Tuning a nanobody against a bacterial heme-binding protein

The target is a heme-binding protein from Pseudomonadota, or possibly one domain of it: MTISVVDDGGHLLGMVRLDGAAPISAHISPAKAHTAALGQRESKGYEDTINQGRTAFLSVPSLEGMLEGGVPIVVDGQVVGAVGVSGVKSSEDVEIARAGIAALQA

The starting binder is a 120-residue nanobody: QVQLVESGGGLVQAGGSLRLSCAASGSVSNIVLMGWYRQAPGKQREVVATSINSGYTYYADSVKGRFTISRDNDKNTVDLQMNNLKPEDTADYYCRAYQLPGYLYFNSYWGQGTQVTVSS

Folding the sequences together gives this model.
Amino acid sequence: MTISVVDDGGHLLGMVRLDGAAPISAHISPAKAHTAALGQRESKGYEDTINQGRTAFLSVPSLEGMLEGGVPIVVDGQVVGAVGVSGVKSSEDVEIARAGIAALQA
Amino acid sequence: QVQLVESGGGLVQAGGSLRLSCAASGSVSNIVLMGWYRQAPGKQREVVATSINSGYTYYADSVKGRFTISRDNDKNTVDLQMNNLKPEDTADYYCRAYQLPGYLYFNSYWGQGTQVTVSS
Repeated sequence: MTISVVDDGGHLLGMVRLDGAAPISAHISPAKAHTAALGQRESKGYEDTINQGRTAFLSVPSLEGMLEGGVPIVVDGQVVGAVGVSGVKSSEDVEIARAGIAALQA
Repeated sequence: QVQLVESGGGLVQAGGSLRLSCAASGSVSNIVLMGWYRQAPGKQREVVATSINSGYTYYADSVKGRFTISRDNDKNTVDLQMNNLKPEDTADYYCRAYQLPGYLYFNSYWGQGTQVTVSS
């Protein structure tokens, strides 16, 4: 799997690609993080909206990772960045992202 | 590591102004938030104002319209202009920097604080 961290503007701060991660996960992971940061919400919300029929969202420029697995990092009510995970089931991608964010808040 | 040094605190009469300044040094890359927090005697530390990388600012309701945060990302400084000070603003003021070094660990740094006393 690949894990990406971005700032609140969606700019990549760092990426970890684990051994055996599919090459596409290195593109999907930062895209999910970017979408979560700019949208100030979990990227799953956009996936759900598209899947529920609002396909006009596919035309939004610069939001390519509208897939479950991006989670914003919130400090004192502000989104300061986001984490994106790709390479396992999308619900597990989110759980990995949330576990990482919980460790950040210690 | 990041070191934070605050300055600008002191004693001022109600209605007066102070400017707090905080400089970050050391390993300052990937700081995503800088801000000011305060703690009055016997109370918990509370957020006063923050600035994030996009330039968005947050203010506590109790200071909106009186305090202005400004951040210089090139110098890694954050200042707090405090106008129309009230006795309720009396506290130790702390600078904070929140750093995301690009993996799932982060660092939150605090200064040692600067005392602000507002006399009635």

The site on the target is largely hydrophobic. Strands contribute Val5, Leu13, Ile73, Val75, Val80 and Val83, and helical residues include Gly100 and Leu104. Polar groups come from Asp7 and Gln78 on strands and from Asp8, Gln40 and Asp76 in loops. The nanobody meets this surface with its three binding loops, CDR1 to CDR3, and with framework residue Tyr37.

Every structure and outcome here comes from computer prediction, and none from a binding experiment. Each variant makes one swap in the binder's parent sequence, meaning the best design so far. Residues are numbered sequentially along each chain, without an antibody numbering scheme.

1. Does the asparagine 53 to glutamine variant bind less well than the parent sequence? Yes, it is predicted to bind less well. In CDR2, Asn53 hydrogen-bonds to the target's Asp7 and makes a backbone hydrogen bond with Asp8. The variant cannot be placed reliably on the target, so its contacts are unknown. Glutamine has the same amide on a longer arm, which may overshoot.

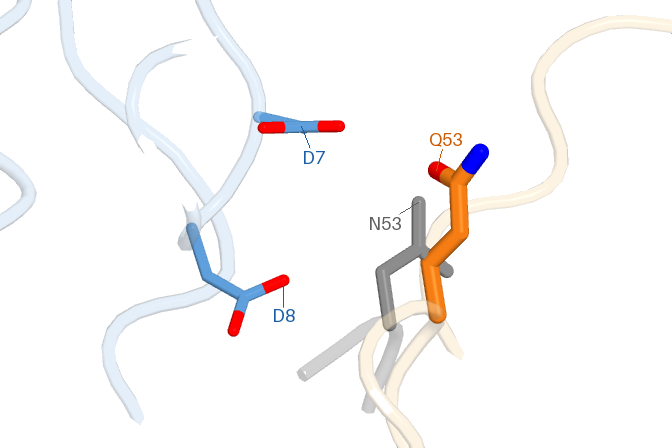
Asparagine 53 to glutamine beside the target's Asp7 and Asp8, with the old side chain in gray, the new one in orange and target residues in blue. These views use one predicted model apiece and draw its polar contacts as dashes; the description keeps to bonds found in a majority of the models.

2. Is the tyrosine 58 to serine variant a stronger binder? No, it is expected to bind about as well. CDR2's Tyr58 rests against the target's Gln78, and the much smaller serine still does, so the ring seems dispensable. Elsewhere, the binder's Phe106 loses touch with the target's Gln105.

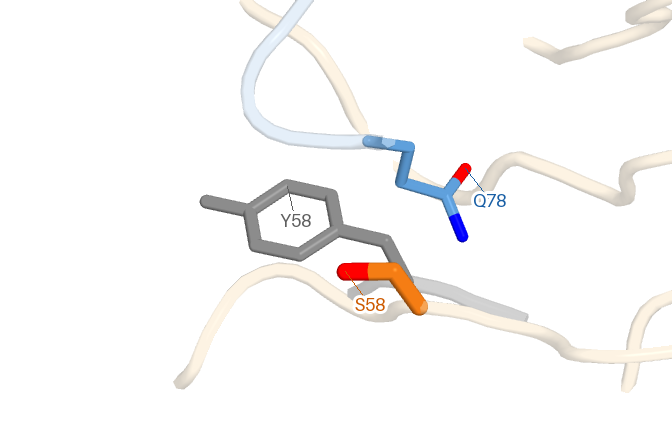
Tyrosine 58 to serine, with the target's Gln78.

3. Does changing isoleucine 52 to histidine improve or worsen binding? It worsens predicted binding greatly. Ile52, in CDR2, sits against the target's Asp8, while the histidine variant has no dependable modelled position on the target. A broad, rigid ring may simply not fit here.

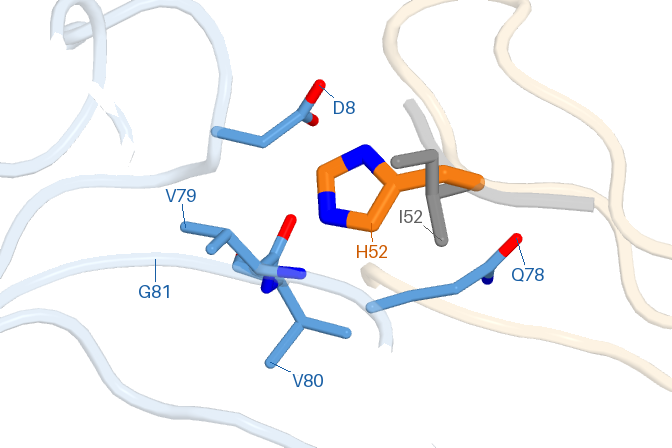
Isoleucine 52 to histidine, laid onto the parent's pose, with the target's Asp8, Gln78, Val79, Val80 and Gly81.

4. How does tyrosine 58 to glycine compare with the parent sequence? It probably matches it. Without a side chain, position 58 only grazes the target's Gln78, and the binder's Asn53 also loses its hydrogen bond to the target's Asp7. Neither loss carries a clear predicted cost.

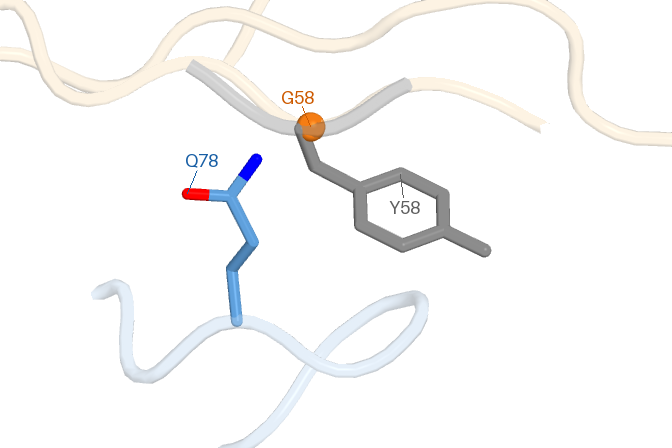
Tyrosine 58 to glycine, with the target's Gln78.

5. Should the arginine 96 to isoleucine variant bind worse than the parent sequence? Yes, far worse, by prediction. Arg96, in CDR3, forms a salt bridge with the target's Asp76. Isoleucine is short and uncharged, and the variant finds no convincing binding arrangement. Leaving that acidic group without its positive partner is a plausible cause.

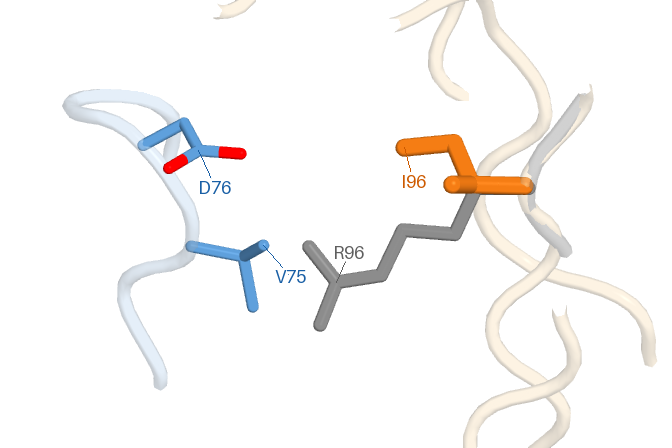
Arginine 96 to isoleucine, laid onto the parent's pose, with the target's Val75 and Asp76.

6. Would serine 54 to valine hurt how the binder sticks? Yes, it's predicted to hurt. CDR2's Ser54 hydrogen-bonds to the target's Asp8 through both backbone and side chain. Valine keeps the backbone bond but can only lean on Asp8 with its side chain. Nearby, the binder's Asn53 gives up its bond to Asp7 and engages Asp8 more closely. The aspartate appears to prefer a hydroxyl to a greasy neighbour.

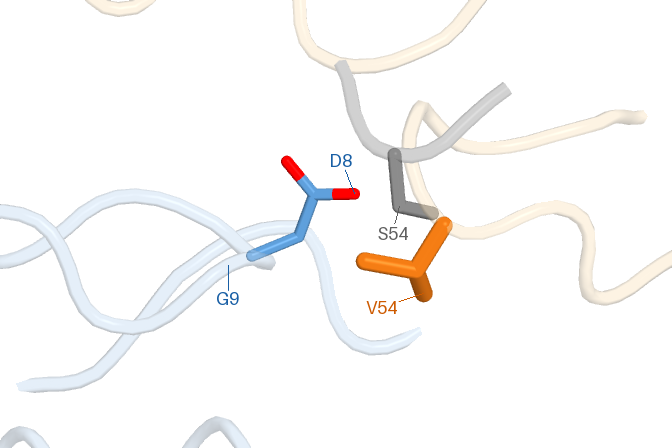
Serine 54 to valine, with the target's Asp8 and Gly9.

7. Does the threonine 57 to isoleucine variant bind less well? No, just as well in the prediction. Thr57, in CDR2, hardly reaches the target's Gln78, and isoleucine makes no consistent contact. The binder's Leu100 gains contact with the target's Val5, while Tyr58 slips off Gln78. Position 57 seems too peripheral to matter much.

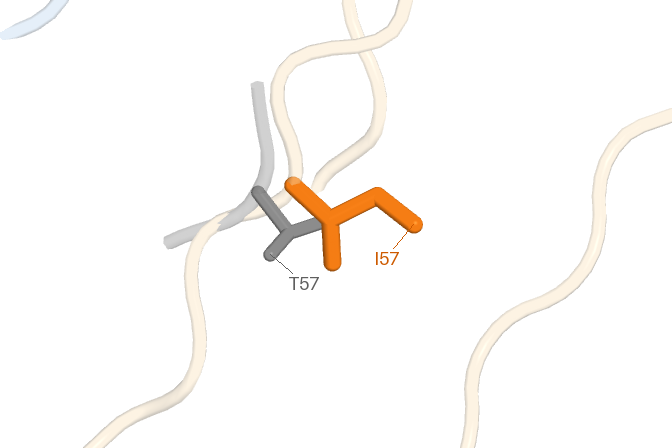
Threonine 57 to isoleucine, with no target residue near enough to draw.

8. Is the phenylalanine 106 to leucine variant a stronger binder? Yes, it is predicted to be stronger. CDR3's Phe106 lies against the target's Leu104 and Gln105, and leucine keeps only the hydrophobic Leu104 contact. Meanwhile, the binder's Tyr98 gains packing and a hydrogen bond with the target's Asp76. The smaller side chain may let CDR3 settle more favorably. Leu106 joins the parent sequence.

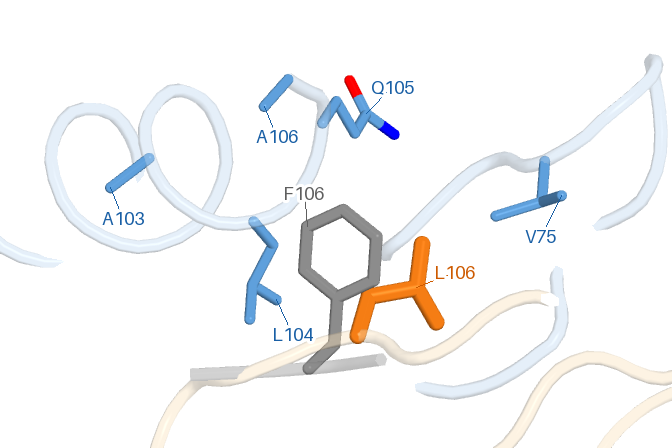
Phenylalanine 106 to leucine, with the target's Val75, Ala103, Leu104, Gln105 and Ala106.

9. Does glycine 102 to threonine improve or worsen binding? It worsens computed binding. Gly102, in CDR3, skims the target's Val5, Leu13, Gly14 and Met15. Threonine presses on Gly14, but the binder's Tyr98 loses both of its new interactions with the target's Asp76. Adding a side chain may disturb the loop's shape.

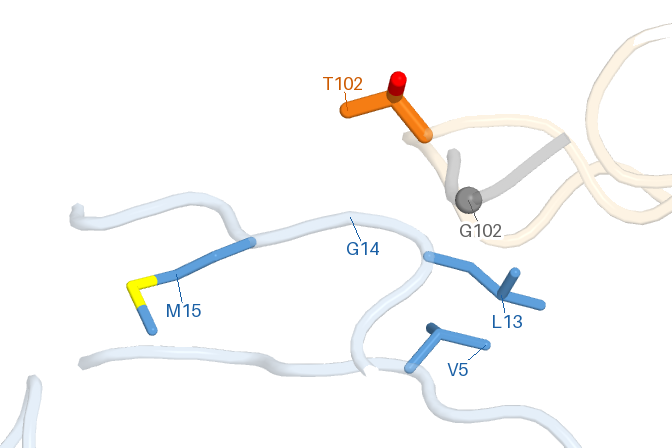
Glycine 102 to threonine, with the target's Val5, Leu13, Gly14 and Met15.

10. How does glycine 102 to phenylalanine compare with the parent sequence? It probably underperforms it. The ring turns glycine's glancing contacts into packing against the target's Gly14 and Met15, with no losses elsewhere, so contacts alone don't explain the drop. Since threonine also fares worse, the loop may need glycine's small size or backbone freedom.

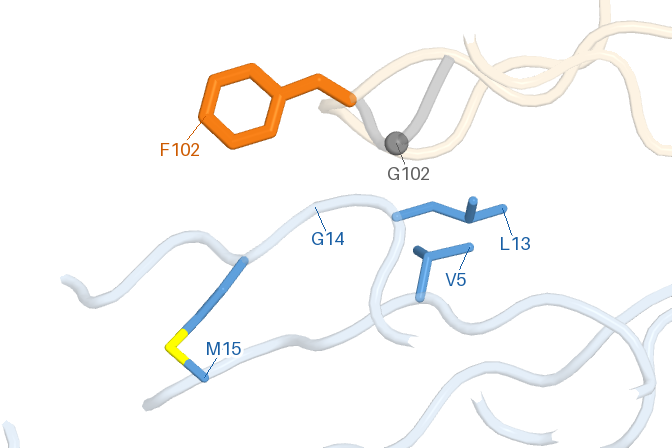
Glycine 102 to phenylalanine, with the target's Val5, Leu13, Gly14 and Met15.

11. Should the isoleucine 52 to threonine variant bind worse? No, it is expected to bind better. In the current parent, Ile52 touches the target's Asp8 and Gln78. Threonine keeps both contacts and adds a hydrogen bond to Asp8. It branches like isoleucine but carries a hydroxyl, so it likely suits this polar spot without histidine's bulk. Thr52 is carried forward.

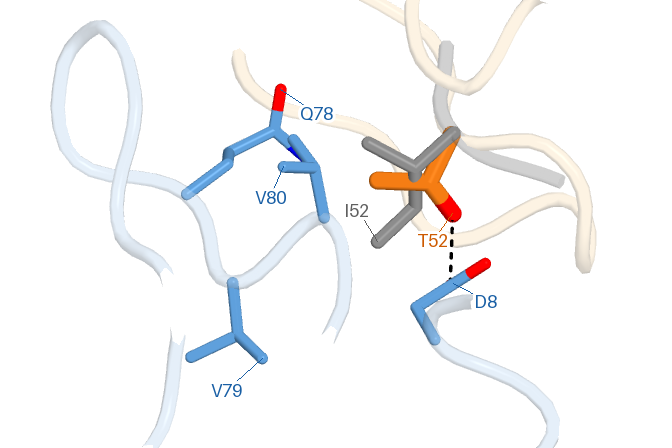
Isoleucine 52 to threonine, with the target's Asp8, Gln78, Val79 and Val80.

12. Would leucine 104 to proline hurt binding? No, the prediction shows no real effect. The binder's Leu104, in CDR3, nestles against the target's Val5, Val83 and Gly100, whereas proline only brushes the target's Gly100 and Leu104. The binder's Thr52 also loses contact with Gln78. However, neighbouring Tyr103 moves onto the target's Ile3 and Val5, and Asn53 packs against Asp7, which may compensate.

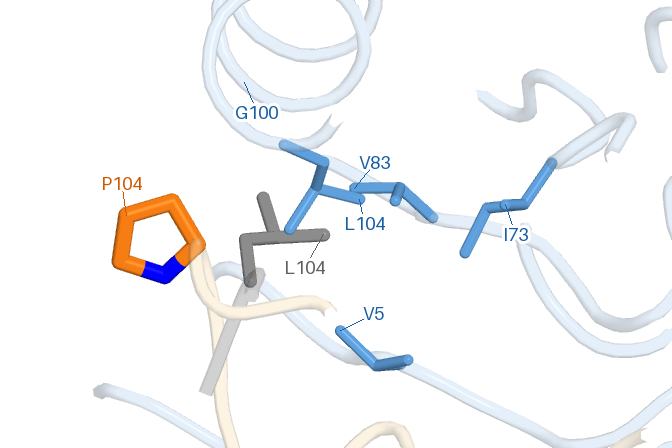
Leucine 104 to proline in the binder, with the target's Val5, Ile73, Val83, Gly100 and Leu104.

13. Does the threonine 50 to asparagine variant bind less well? No, it is modelled to bind just as well. CDR2's Thr50 hydrogen-bonds to the target's Gln78, while asparagine makes only faint contact with Asp76 and Gln78. That bond seems to add little, perhaps because water can satisfy the same groups.

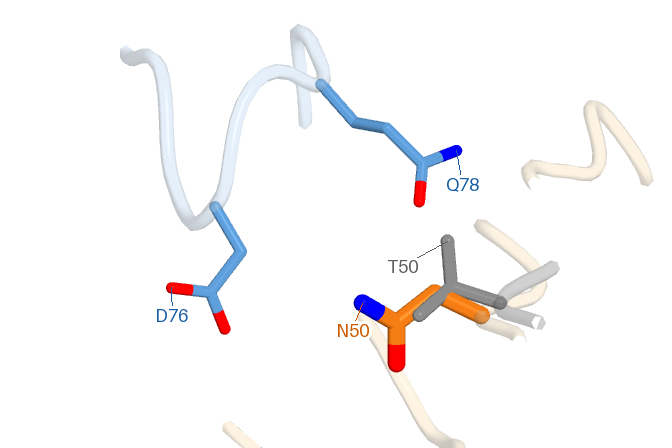
Threonine 50 to asparagine, with the target's Asp76 and Gln78.

14. Is the serine 51 to threonine variant a stronger binder? No, its predicted binding is about the same. Either residue at this CDR2 position scarcely meets the target's Gln78, so the extra methyl group has little to work with.

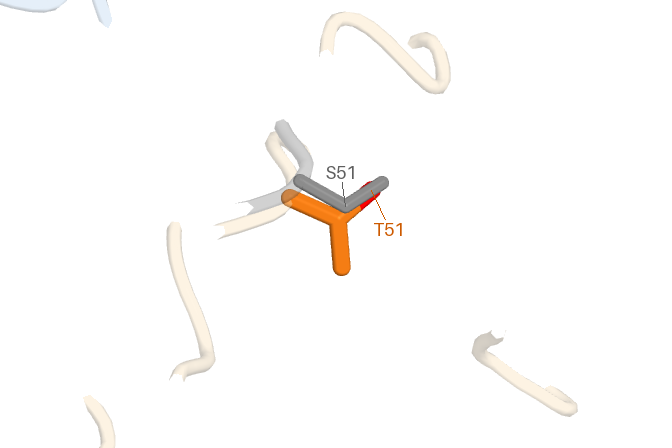
Serine 51 to threonine, with no target residue near enough to draw.

15. Does tyrosine 58 to glycine improve or worsen binding now that the parent carries Leu106 and Thr52? It improves predicted binding. Once again, the ring's packing against the target's Gln78 dwindles to a light touch, which doesn't explain a gain. This time, though, the binder's Asn53 loses no hydrogen bond. The same swap was neutral in variant 4, so its effect appears to depend on the surrounding sequence. Gly58 is kept.

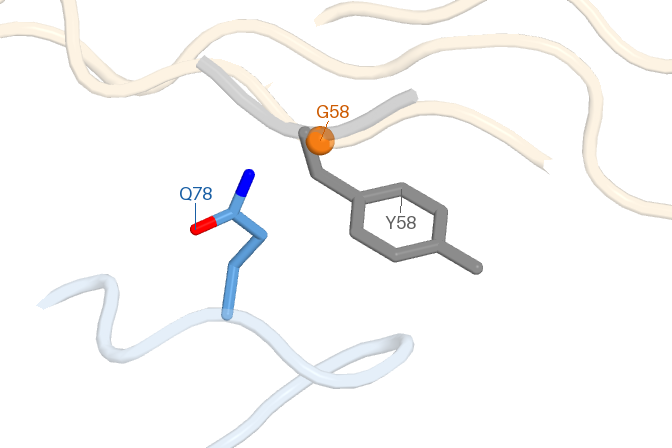
Tyrosine 58 to glycine in the updated parent, with the target's Gln78.

16. How does leucine 100 to serine compare with the parent sequence? It probably underperforms it. CDR3's Leu100 covers the target's Val5 and Leu13, which small, polar serine hardly reaches. The binder's Tyr98 also stops packing on Asp76, and its Leu104 parts from the target's Leu104. A new contact between Tyr103 and the target's Val16 apparently cannot replace the lost hydrophobic cover.

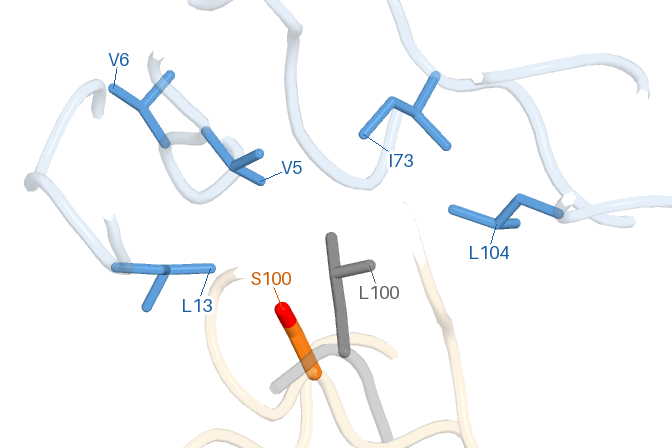
Leucine 100 to serine, with the target's Val5, Val6, Leu13, Ile73 and Leu104.

17. Should the proline 101 to phenylalanine variant bind worse? No, the prediction says better. Neither CDR3 residue does much directly: proline grazes the target's Leu13, and phenylalanine grazes Val5. Next door, however, the binder's Leu100 now reaches the target's Ile73. Removing proline's backbone constraint may let that leucine seat more fully. Phe101 enters the parent sequence.

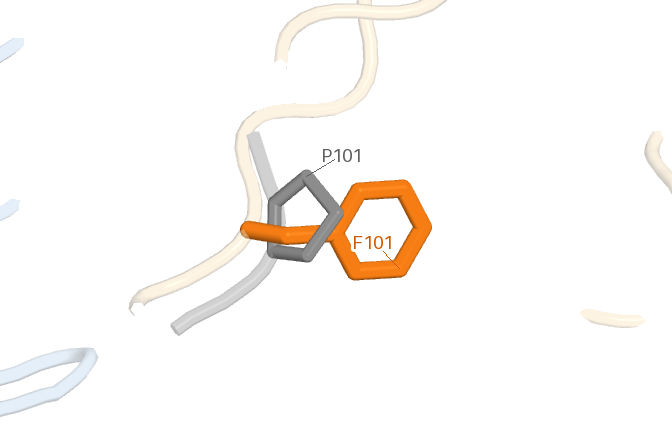
Proline 101 to phenylalanine, with no target residue near enough to draw.

18. Would leucine 100 to asparagine hurt binding? Yes, it's predicted to hurt badly. Leucine now contacts the target's Val5, Leu13 and Ile73, while asparagine retains just a trace of the Leu13 contact. The binder's Val32 leaves Val80, and Asn53 and Ser54 lose hydrogen bonds to Asp7 and Gly9. Gains elsewhere, including a restored salt bridge from Arg96 to the target's Asp76, don't make up for it. Asparagine is close to leucine in size, so its polarity is the likely problem.

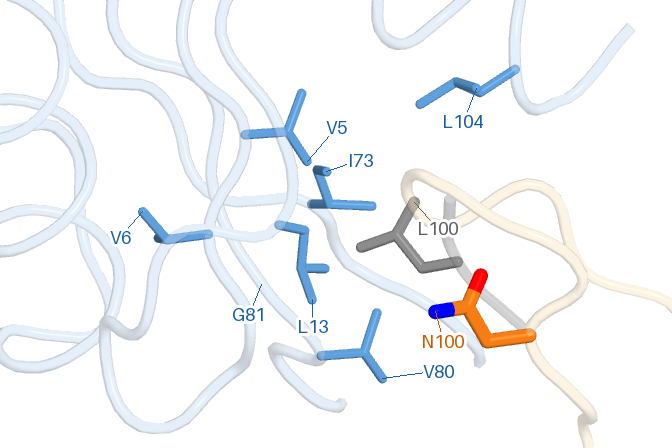
Leucine 100 to asparagine, with the target's Val5, Val6, Leu13, Ile73, Val80, Gly81 and Leu104.

19. Does the leucine 100 to isoleucine variant bind less well? Yes, less well in the prediction. Isoleucine holds on to the target's Leu13 and Ile73 but loses Val5. It is just as hydrophobic as leucine but branches nearer the backbone, which suggests that shape matters here as well as chemistry.

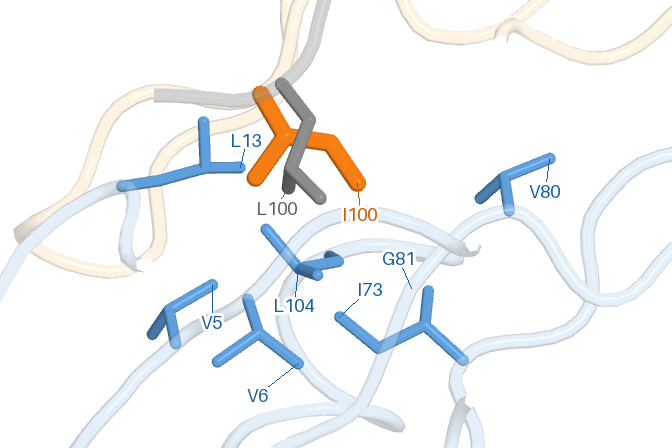
Leucine 100 to isoleucine, with the target's Val5, Val6, Leu13, Ile73, Val80, Gly81 and Leu104.

The best design overall is variant 17, which combines isoleucine 52 to threonine, tyrosine 58 to glycine, proline 101 to phenylalanine and phenylalanine 106 to leucine. It is predicted to bind far better than the start, with a confidently modelled interface.

Its sequence is: QVQLVESGGGLVQAGGSLRLSCAASGSVSNIVLMGWYRQAPGKQREVVATSTNSGYTGYADSVKGRFTISRDNDKNTVDLQMNNLKPEDTADYYCRAYQLFGYLYLNSYWGQGTQVTVSS

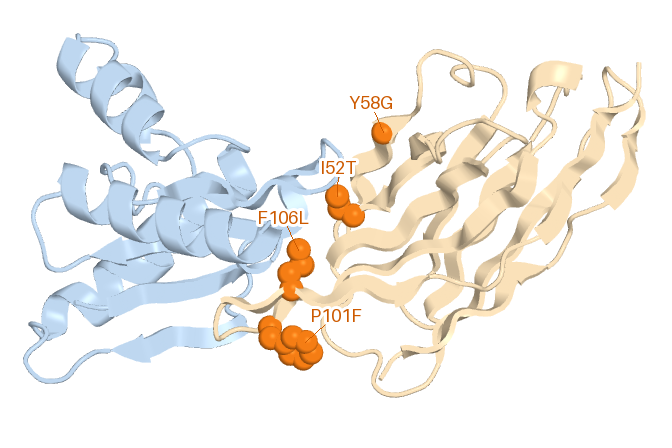
The whole final complex, with the target in pale blue, the binder in pale orange and the side chains that differ from the start as orange spheres.

So what does this target want? The predictions favor well-fitted hydrophobic side chains over its strands. The clearest case is the binder's Leu100 against the target's Val5, Leu13 and Ile73, where polar residues and even isoleucine fall short. The binder's Val32, Leu33 and Tyr98 cover the target's Val75 and Val80, though these positions are untested. At binder position 106, leucine is favored over phenylalanine against the target's Leu104.

Around the target's Asp7 and Asp8, the predictions favor compact hydrogen-bonding residues: the binder's Thr52, Asn53 and Ser54. The target's Asp76 takes hydrogen bonds from the binder's Tyr37 and Tyr98. Arg96 also looks worth keeping, although its salt bridge to Asp76 is not a steady feature of the final model.

Elsewhere in the binder, the predictions favor glycine at 102, phenylalanine over proline at 101 and, in the later sequence, glycine at 58. Positions 50, 51, 57 and 104 each tolerate the one swap tried. The changes to avoid are a bulky ring at 52, a longer amide at 53, a hydrophobic replacement at 54 or 96, a polar residue at 100 and added bulk at 102.